# Design review: a nanobody against an Aerococcus YdhG-like protein

The nanobody covers a patch of strands and loops on a YdhG-like domain-containing protein from Aerococcus. This surface combines a largely polar strand, a cluster of aromatic side chains and lysine-bearing loops. All structures and binding outcomes described here come from computation, and none has been measured.

Target sequence: MEFIPEIDAYIEAQDEVAQAALHELRRRLAEALPTCYEKISYGMPTIADKKVVFHYSAAKKHLGIYPFPETIDHFINQVGQYRTGKGTLAFPYGTEIPYELLITLAQYNYQNQA

Starting nanobody sequence: QVQLQESGGGLVQAGGSLRLSCAASGSPLSNFETDWDRQAPGKQRELVATITPGGTLTYADSVKGRFTISRDNAKNTVYLQMNSLKPEDTAVYYCNAIRRDSSGNFHDYWGQGTQVTVSS

A model of the two together, with the target as the first chain:
């Protein structure tokens, strides 16, 4: 997966703690989903292939993940504590962010995009 | 729910023009950001142009000054006017409509794509 400068610029505009979380997520997404591409959609970093895998963002105090309601429902026993809306997960900075779980959500969406 | 249909692709000589259409049914595109993405043979798909619900436009550097995105709300259609076409513009062009509802949930829809071939 090729990194695009628009997402570099998005990350660089964030506070240091958000930059660390975004870089770690982005690196892991690139390794797990090498055939996906990046774009900015709706003002947010987005990873896609045939369909959007998910959108993500830096809020001031948390990493936001938007993997769609159906995916959250499927993984509710693992992600329910992070749910802030039907299709919204929030991961506070300064906590141990479960990157492996986030990659699992992304891989699920990638494999079910047919 | 929302269905998108691209059209207007075809074979054109370098320097020529084409207008792509993305016609929507099921919901007004005025509530969506509409992206045009493209995929050239053997390459990753890439964003080409966007139009937001509020009418803000963005373009990839490779197409600035040559391509224009627009929306006709009465026809529920987004257009990509492609001028001064180059062989490197050869790709399948995809329409993607994105909306975030009042609860913060994303709704993403895709068309099946339309082929553009630019001959030298």
């Amino acid at each position: 997966m090729e990194f695009i400068p628009e997402i570099d610029a998005y990350i660089e505009a964030q506070d240091e703690v958000a930059q660390a979380a975004l870089h770690e997520l982005r690196r892991r997404l690139a390794e797990a989903l090498p055939t996906c591409y990046e774009k900015i959609s709706y003002g947010m970093p987005t990873i896609a292939d045939k369909k959007v895998v998910f959108h993500y963002s830096a809020a001031k105090k948390h990493l936001g993940i938007y993997p769609f309601p159906e995916t959250i429902d499927h993984f509710i026993n693992q992600v329910g504590q992070y749910r802030t809306g039907k299709g919204t997960l929030a991961f506070p900075y300064g906590t141990e962010i479960p990157y492996e779980l986030l990659i699992t959500l992304a891989q699920y969406n990638y494999q079910n995009q047919a | 729910q929302v269905q998108l249909q691209e059209s207007g692709g075809g074979l054109v000589q370098a320097g020529g023009s084409l207008r792509l259409s993305c016609a929507a049914s099921g919901s007004p595109l005025s509530n969506f950001e509409t992206d045009w993405d493209r995929q050239a043979p053997g390459k990753q798909r890439e964003l080409v142009a966007t139009i937001t619900p509020g009418g803000t436009l963005t373009y990839a550097d490779s197409v600035k000054g040559r391509f224009t995105i627009s929306r006709d709300n009465a026809k529920n259609t987004v257009y990509l006017q492609m001028n001064s076409l180059k062989p490197e513009d050869t790709a399948v062009y995809y329409c993607n409509a994105i909306r975030r509802d009042s609860s913060g949930n994303f709704h993403d829809y895709w068309g099946q794509g339309t082929q553009v071939t630019v001959s030298s």

Residues are numbered sequentially along each chain, without an antibody numbering scheme. At the start, the binder's CDR1 and framework face target Tyr37, Lys39 and Ser41. Its CDR3 lies across the cluster of target Tyr42, Met44, His55, Tyr66 and Phe68, and reaches the loops carrying target Val52 and Lys86. Each variant makes one change to the current lead, meaning the best design so far, and is compared with it.

## CDR3 at target Tyr42 and the Lys86 loop

R100L replaces a binder arginine that rests against target Tyr42 and Tyr66. Predicted binding is stronger, and this variant becomes the current lead. Leucine keeps contact with both rings, and the backbone of binder Gly104 gains a hydrogen bond to target Thr88. Farther away, binder Gln44 trades a hydrogen bond to the backbone of target Glu2 for one to Pro34. A compact hydrocarbon probably suits the tyrosines better than a long, flexible, charged side chain.

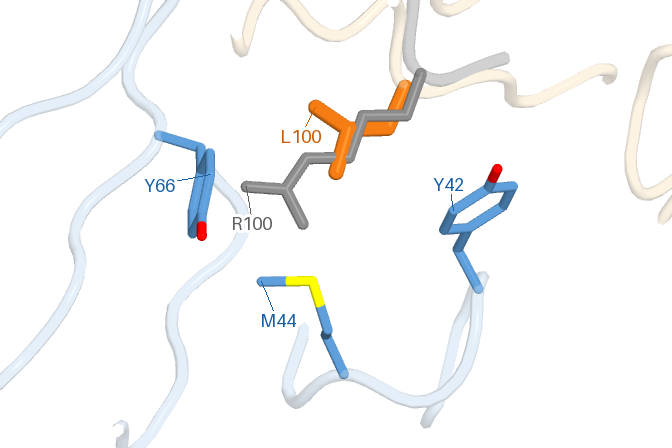
R100L beside target Tyr42, Met44 and Tyr66, with the old side chain in gray, the new one in orange and target residues in blue. Here and below, any dashes link polar atoms that lie close in one sampled model; the text counts only contacts that most of the models share.

Binder Ser103 makes a backbone-to-backbone hydrogen bond with target Lys86, and S103Y gives it a large aromatic side chain. Computed binding goes down, so serine stays. The tyrosine only grazes target Gly85 and Lys86, and the hydrogen bond is gone. The ring may disturb the meeting of the loops without finding a surface to lie on.

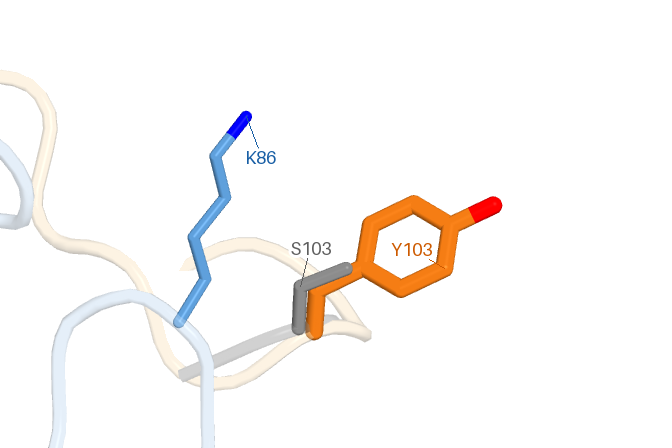
S103Y next to target Lys86.

## CDR3 over the aromatic cluster and target Val52

F106A removes the binder ring that nestles among target Tyr42, Met44, His55 and Tyr66. The change is predicted to be very harmful and is dropped. The variant cannot be placed reliably on the target, so its contacts are unknown. A methyl group presumably leaves empty much of the space that phenylalanine fills.

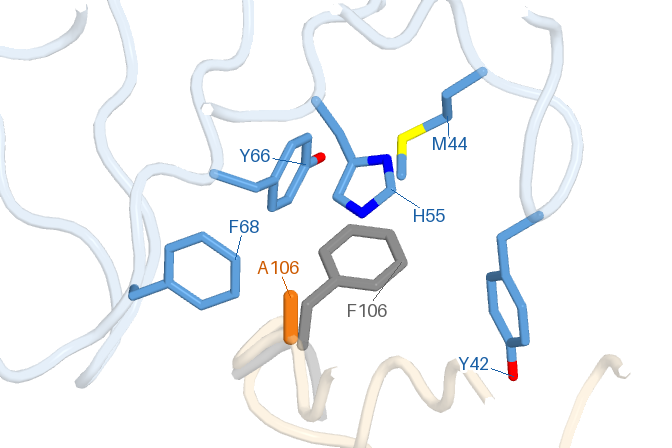
F106A among target Tyr42, Met44, His55, Tyr66 and Phe68.

I98A shortens binder Ile98, which leans against target Tyr42. Predicted binding is far weaker, and the lead keeps isoleucine. No dependable bound arrangement emerges. The size of the loss suggests that isoleucine may brace CDR3 as well as cover the tyrosine.

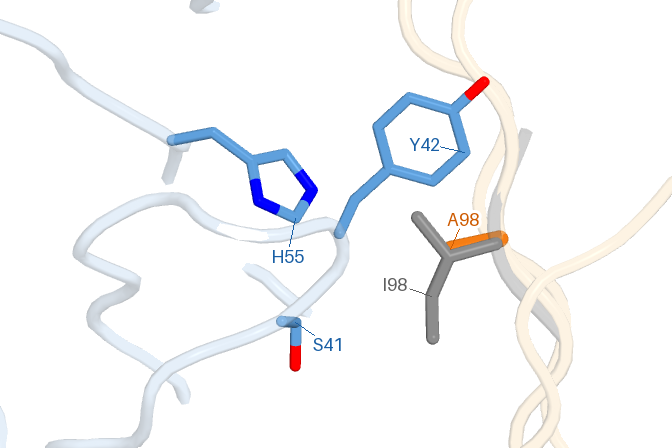
I98A laid onto the earlier design's pose, with target Ser41, Tyr42 and His55.

I98H puts a polar ring in place of the same isoleucine beside target Tyr42. This is computed to be strongly unfavorable and is set aside, with the geometry of the complex again uncertain. Taken with alanine, the result implies that bulk alone is insufficient, and that isoleucine's branched, nonpolar shape matters.

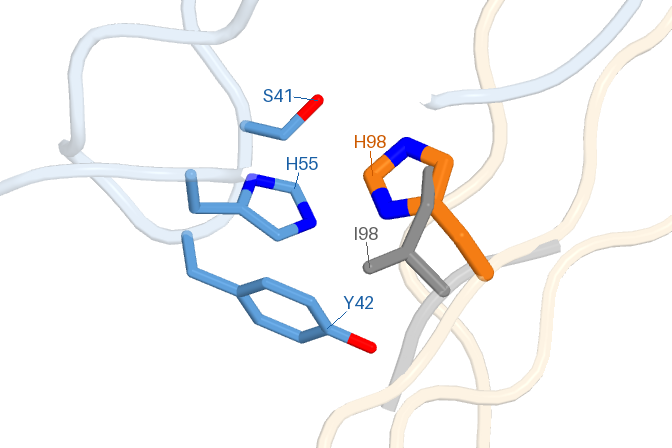
I98H near target Ser41, Tyr42 and His55.

Binder Asp108 touches target Val52 and Phe68 and hydrogen-bonds to His55. D108F exchanges its carboxylate for a hydrophobic ring. Computed binding drops sharply, and aspartate remains. There is no trustworthy model of this complex, but phenylalanine cannot make the side-chain hydrogen bond and may be too large for the site, despite the nonpolar neighbors.

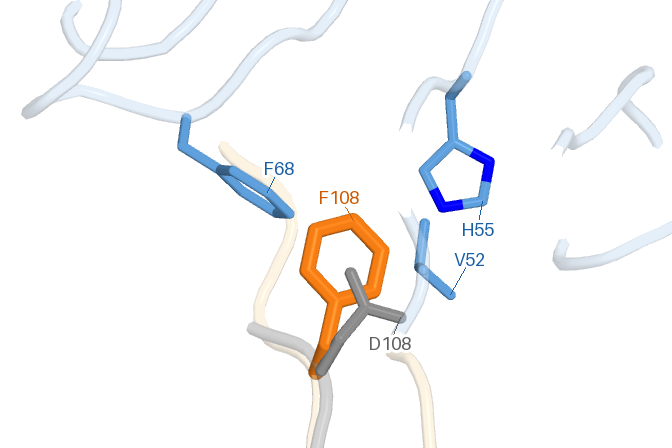
D108F with target Val52, His55 and Phe68.

D108H replaces that aspartate, still among target Val52, His55 and Phe68, with a ring capable of hydrogen bonding. Predicted binding is much weaker, so the lead is unchanged. Histidine lies against target Lys51 and Val52 and bonds to the Val52 backbone instead of His55. Across the interface, binder Asn96 loses its hydrogen bond to target Lys39, binder Asp37 fits less closely against that lysine, and the bond to target Ser41 passes from binder Asp35 to Glu33. Since both rings fare badly, the likely cause is the missing negative charge, the rigid bulk, or both.

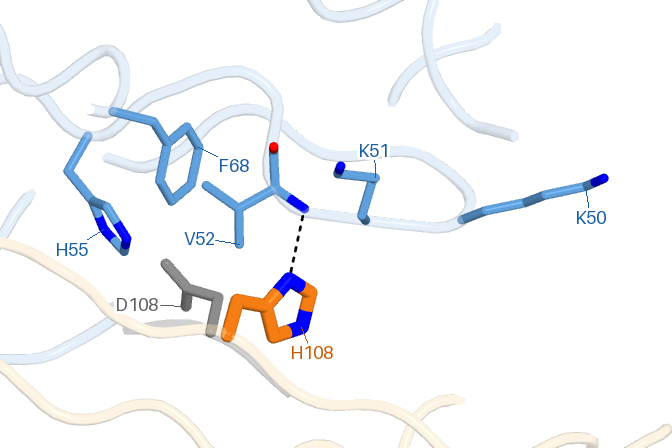
D108H with target Lys50, Lys51, Val52, His55 and Phe68.

F106L substitutes a smaller hydrophobic side chain for the binder ring contacting target Tyr42, Met44, His55 and Tyr66. It is predicted to be very harmful and is not kept. Leucine reaches only target His55 and Phe68. Binder Asp108 loses its hydrogen bond to target His55, although the backbone of binder Leu100 gains one to target Tyr42. Spanning this cluster seems to take the breadth of a flat ring.

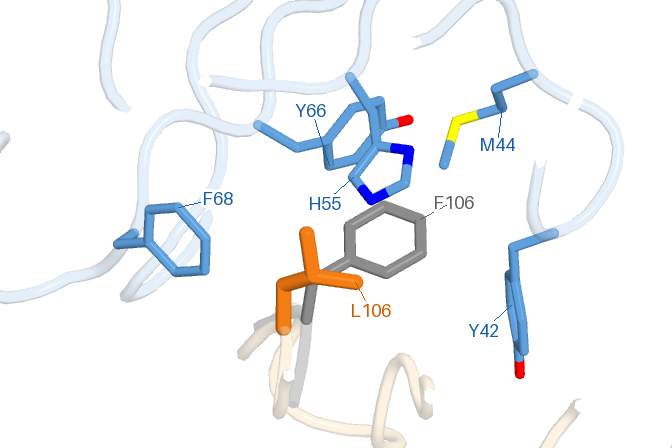
F106L among target Tyr42, Met44, His55, Tyr66 and Phe68.

## The tip, base and flanks of CDR3

S103Q places a long, flexible amide where binder serine pairs its backbone with that of target Lys86. Predicted binding is about the same, and serine is retained. Glutamine brushes target Gly85 through Thr88 without the backbone hydrogen bond. Losing that bond therefore seems tolerable, which points to ring bulk as the more likely trouble with tyrosine here.

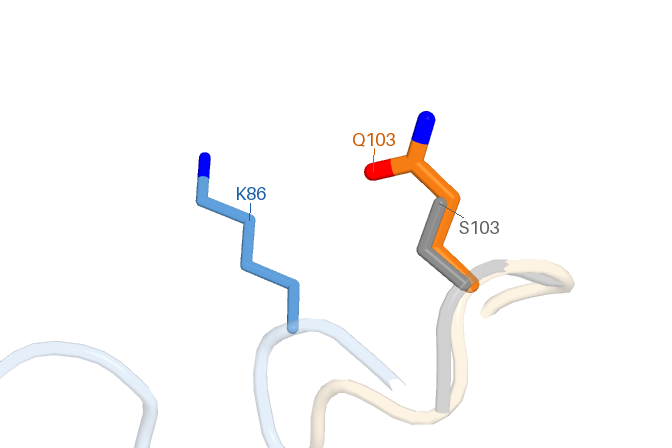
S103Q next to target Lys86.

At the base of CDR3, binder Asn96 hydrogen-bonds to target Lys39. N96D turns its amide into an acid of nearly the same shape. Computed binding goes down steeply, and the change is discarded. No reliable placement of the binder results. Although an acid beside a lysine looks attractive, binder Asp35 and Asp37 already form salt bridges with it, so another carboxylate probably crowds like charges together.

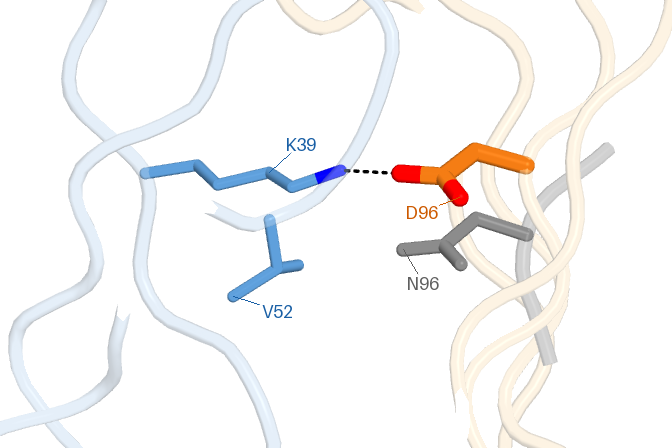
N96D with target Lys39 and Val52.

R99L alters a binder arginine that has only glancing contact with target Tyr42. Predicted binding is weaker, so arginine stays. Leucine is just as peripheral, while neighboring binder Leu100 loses contact with target Tyr66. The cost may be indirect, arising from a small shift in the loop.

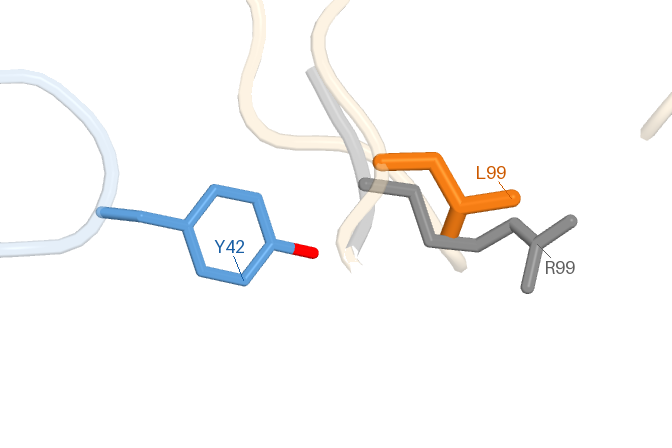
R99L beside target Tyr42.

F106Y adds a hydroxyl to the binder ring seated against target Tyr42, Met44, His55 and Tyr66. The addition is computed to be highly unfavorable, and phenylalanine is kept. The bound structure is too uncertain to interpret, but the hydroxyl may lack room or a hydrogen-bonding partner. Together with alanine and leucine, this suggests a site closely matched to phenylalanine.

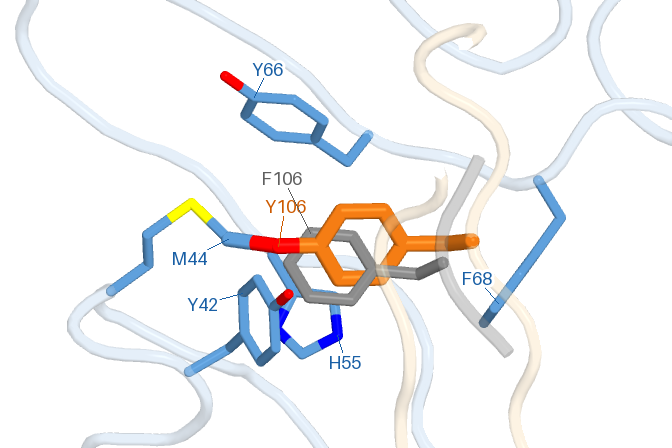
F106Y among target Tyr42, Met44, His55, Tyr66 and Phe68.

In the current lead, binder Asn105 touches target Pro69. N105V replaces its amide with a branched hydrocarbon. Computed binding goes up, and the change joins R100L in the lead. Valine contacts target Lys86 as well as Pro69. A proline ring and a lysine's carbon chain both offer nonpolar surface, which plausibly suits valine better than asparagine.

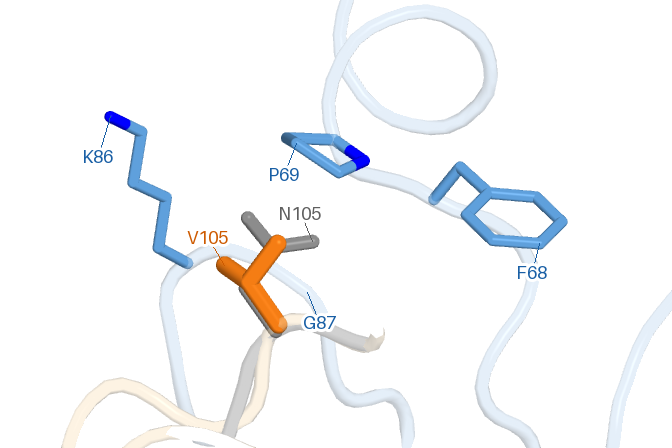
N105V with target Phe68, Pro69, Lys86 and Gly87.

R99F introduces an aromatic ring where binder Arg99 skims target Tyr42. The change is predicted to be harmless but offers no gain, and it is not adopted. Phenylalanine also makes only marginal contact with the tyrosine. Arginine's charge thus appears dispensable, and the earlier loss with leucine may reflect that side chain's particular effect on the loop.

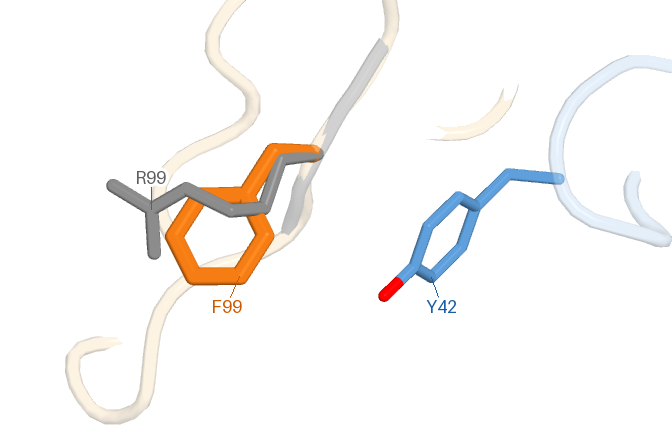
R99F beside target Tyr42.

S103D brings a negative charge to the binder position whose backbone bonds with target Lys86. Computed binding holds about level, leaving serine in place. Aspartate makes backbone-to-backbone hydrogen bonds with target Lys86 and Gly87, but no salt bridge appears. Contact through the main chain would explain why serine, glutamine and aspartate perform similarly.

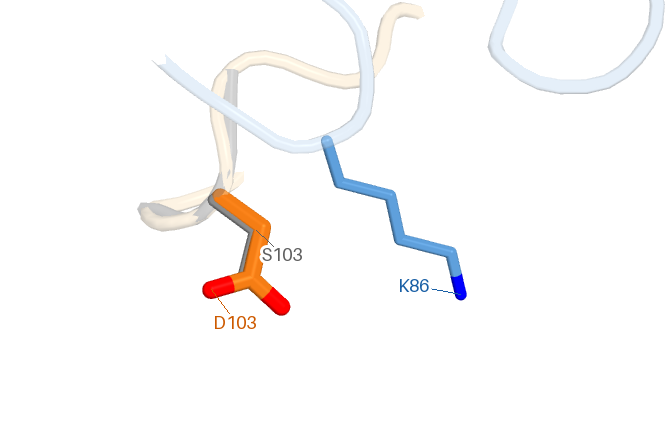
S103D next to target Lys86.

## The target's Lys39 strand and nearby loops

In CDR1, binder Asp35 forms a salt bridge with target Lys39 and a hydrogen bond to Ser41. D35Q makes this side chain longer and neutral. The change is predicted to be helpful and is carried forward. Glutamine hydrogen-bonds to target Lys39 and the backbone of Ile40 while lying along Lys39 and Ser41. Binder Asp108 also shifts, leaving target His55 and Phe68 and bonding to the Val52 backbone. Reaching the strand's backbone and easing the crowding of acids may together outweigh the lost salt bridge, a reading consistent with N96D.

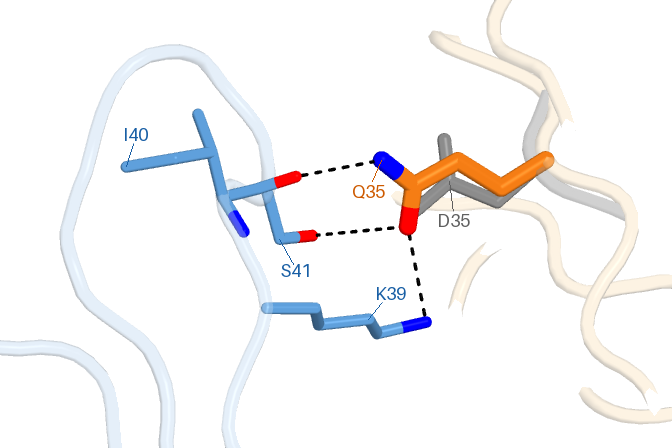
D35Q with target Lys39, Ile40 and Ser41.

D108E lengthens the binder acid that now touches target Val52 and bonds to its backbone. Predicted binding is essentially unchanged, and the lead keeps aspartate. Glutamate preserves those contacts and reaches target Lys51. Meanwhile, binder Gln35 and Asp37 fit less closely against target Lys39, and binder Asn96 loses its bond to it. Similar losses accompany D108H, so they are unlikely to explain that result alone. A flexible acid appears to be accepted where a ring is not.

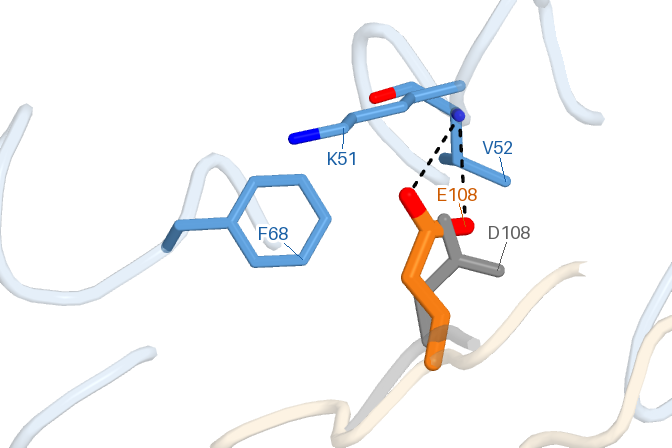
D108E with target Lys51, Val52 and Phe68.

Binder Glu33 lies against target Tyr42 and hydrogen-bonds to its backbone. E33V substitutes a short, nonpolar side chain. Computed binding goes down, and glutamate stays. Valine still touches the tyrosine but cannot make the hydrogen bond, which is the likely cost. Binder Asp108 also switches its bond from the target's Val52 backbone back to His55.

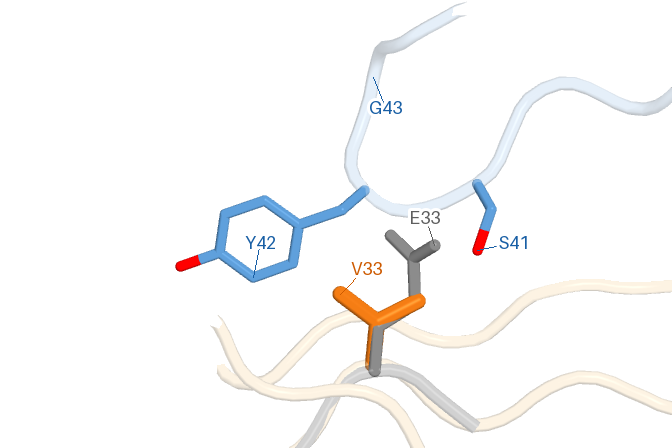
E33V with target Ser41, Tyr42 and Gly43.

## The whole interface

The best design combines R100L, N105V and D35Q. Its predicted binding is far stronger than that of the starting nanobody, and its interface is modelled with confidence.

Final sequence: QVQLQESGGGLVQAGGSLRLSCAASGSPLSNFETQWDRQAPGKQRELVATITPGGTLTYADSVKGRFTISRDNAKNTVYLQMNSLKPEDTAVYYCNAIRLDSSGVFHDYWGQGTQVTVSS

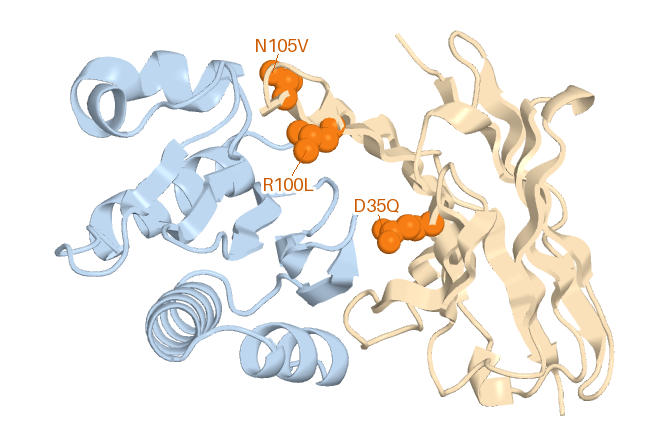
The final complex, with the target in pale blue, the binder in pale orange and the side chains changed by D35Q, R100L and N105V as orange spheres.

The predictions favor a closely fitted, nonpolar CDR3 over the target's aromatic cluster. Binder Phe106 and Ile98 appear to carry this region, since every replacement tried brings a large computed loss. Around them, modest aliphatic side chains are preferred: binder Leu100 against target Tyr42 and Tyr66, and binder Val105 against target Pro69 and Lys86.

Around target Lys39, the favored arrangement is an acid at binder position 37 with neutral amides at 35 and 96. The predictions also favor side chains that bond to the target's backbone, namely binder Glu33 at target Tyr42 and an aspartate or glutamate at binder position 108 beside target Val52. The binder's framework contacts, from Asp37, Gln44, Arg45, Leu47 and Trp110, remain untested by substitution.

The computed results argue against shrinking binder position 98 or 106 or making either more polar, placing a ring at 108, adding an acid at 96 beside Asp35 and Asp37, or removing the hydrogen-bonding group at 33. Binder positions 99 and 103 are more tolerant, although leucine at 99 and tyrosine at 103 weaken predicted binding, and no change tried at either improves it.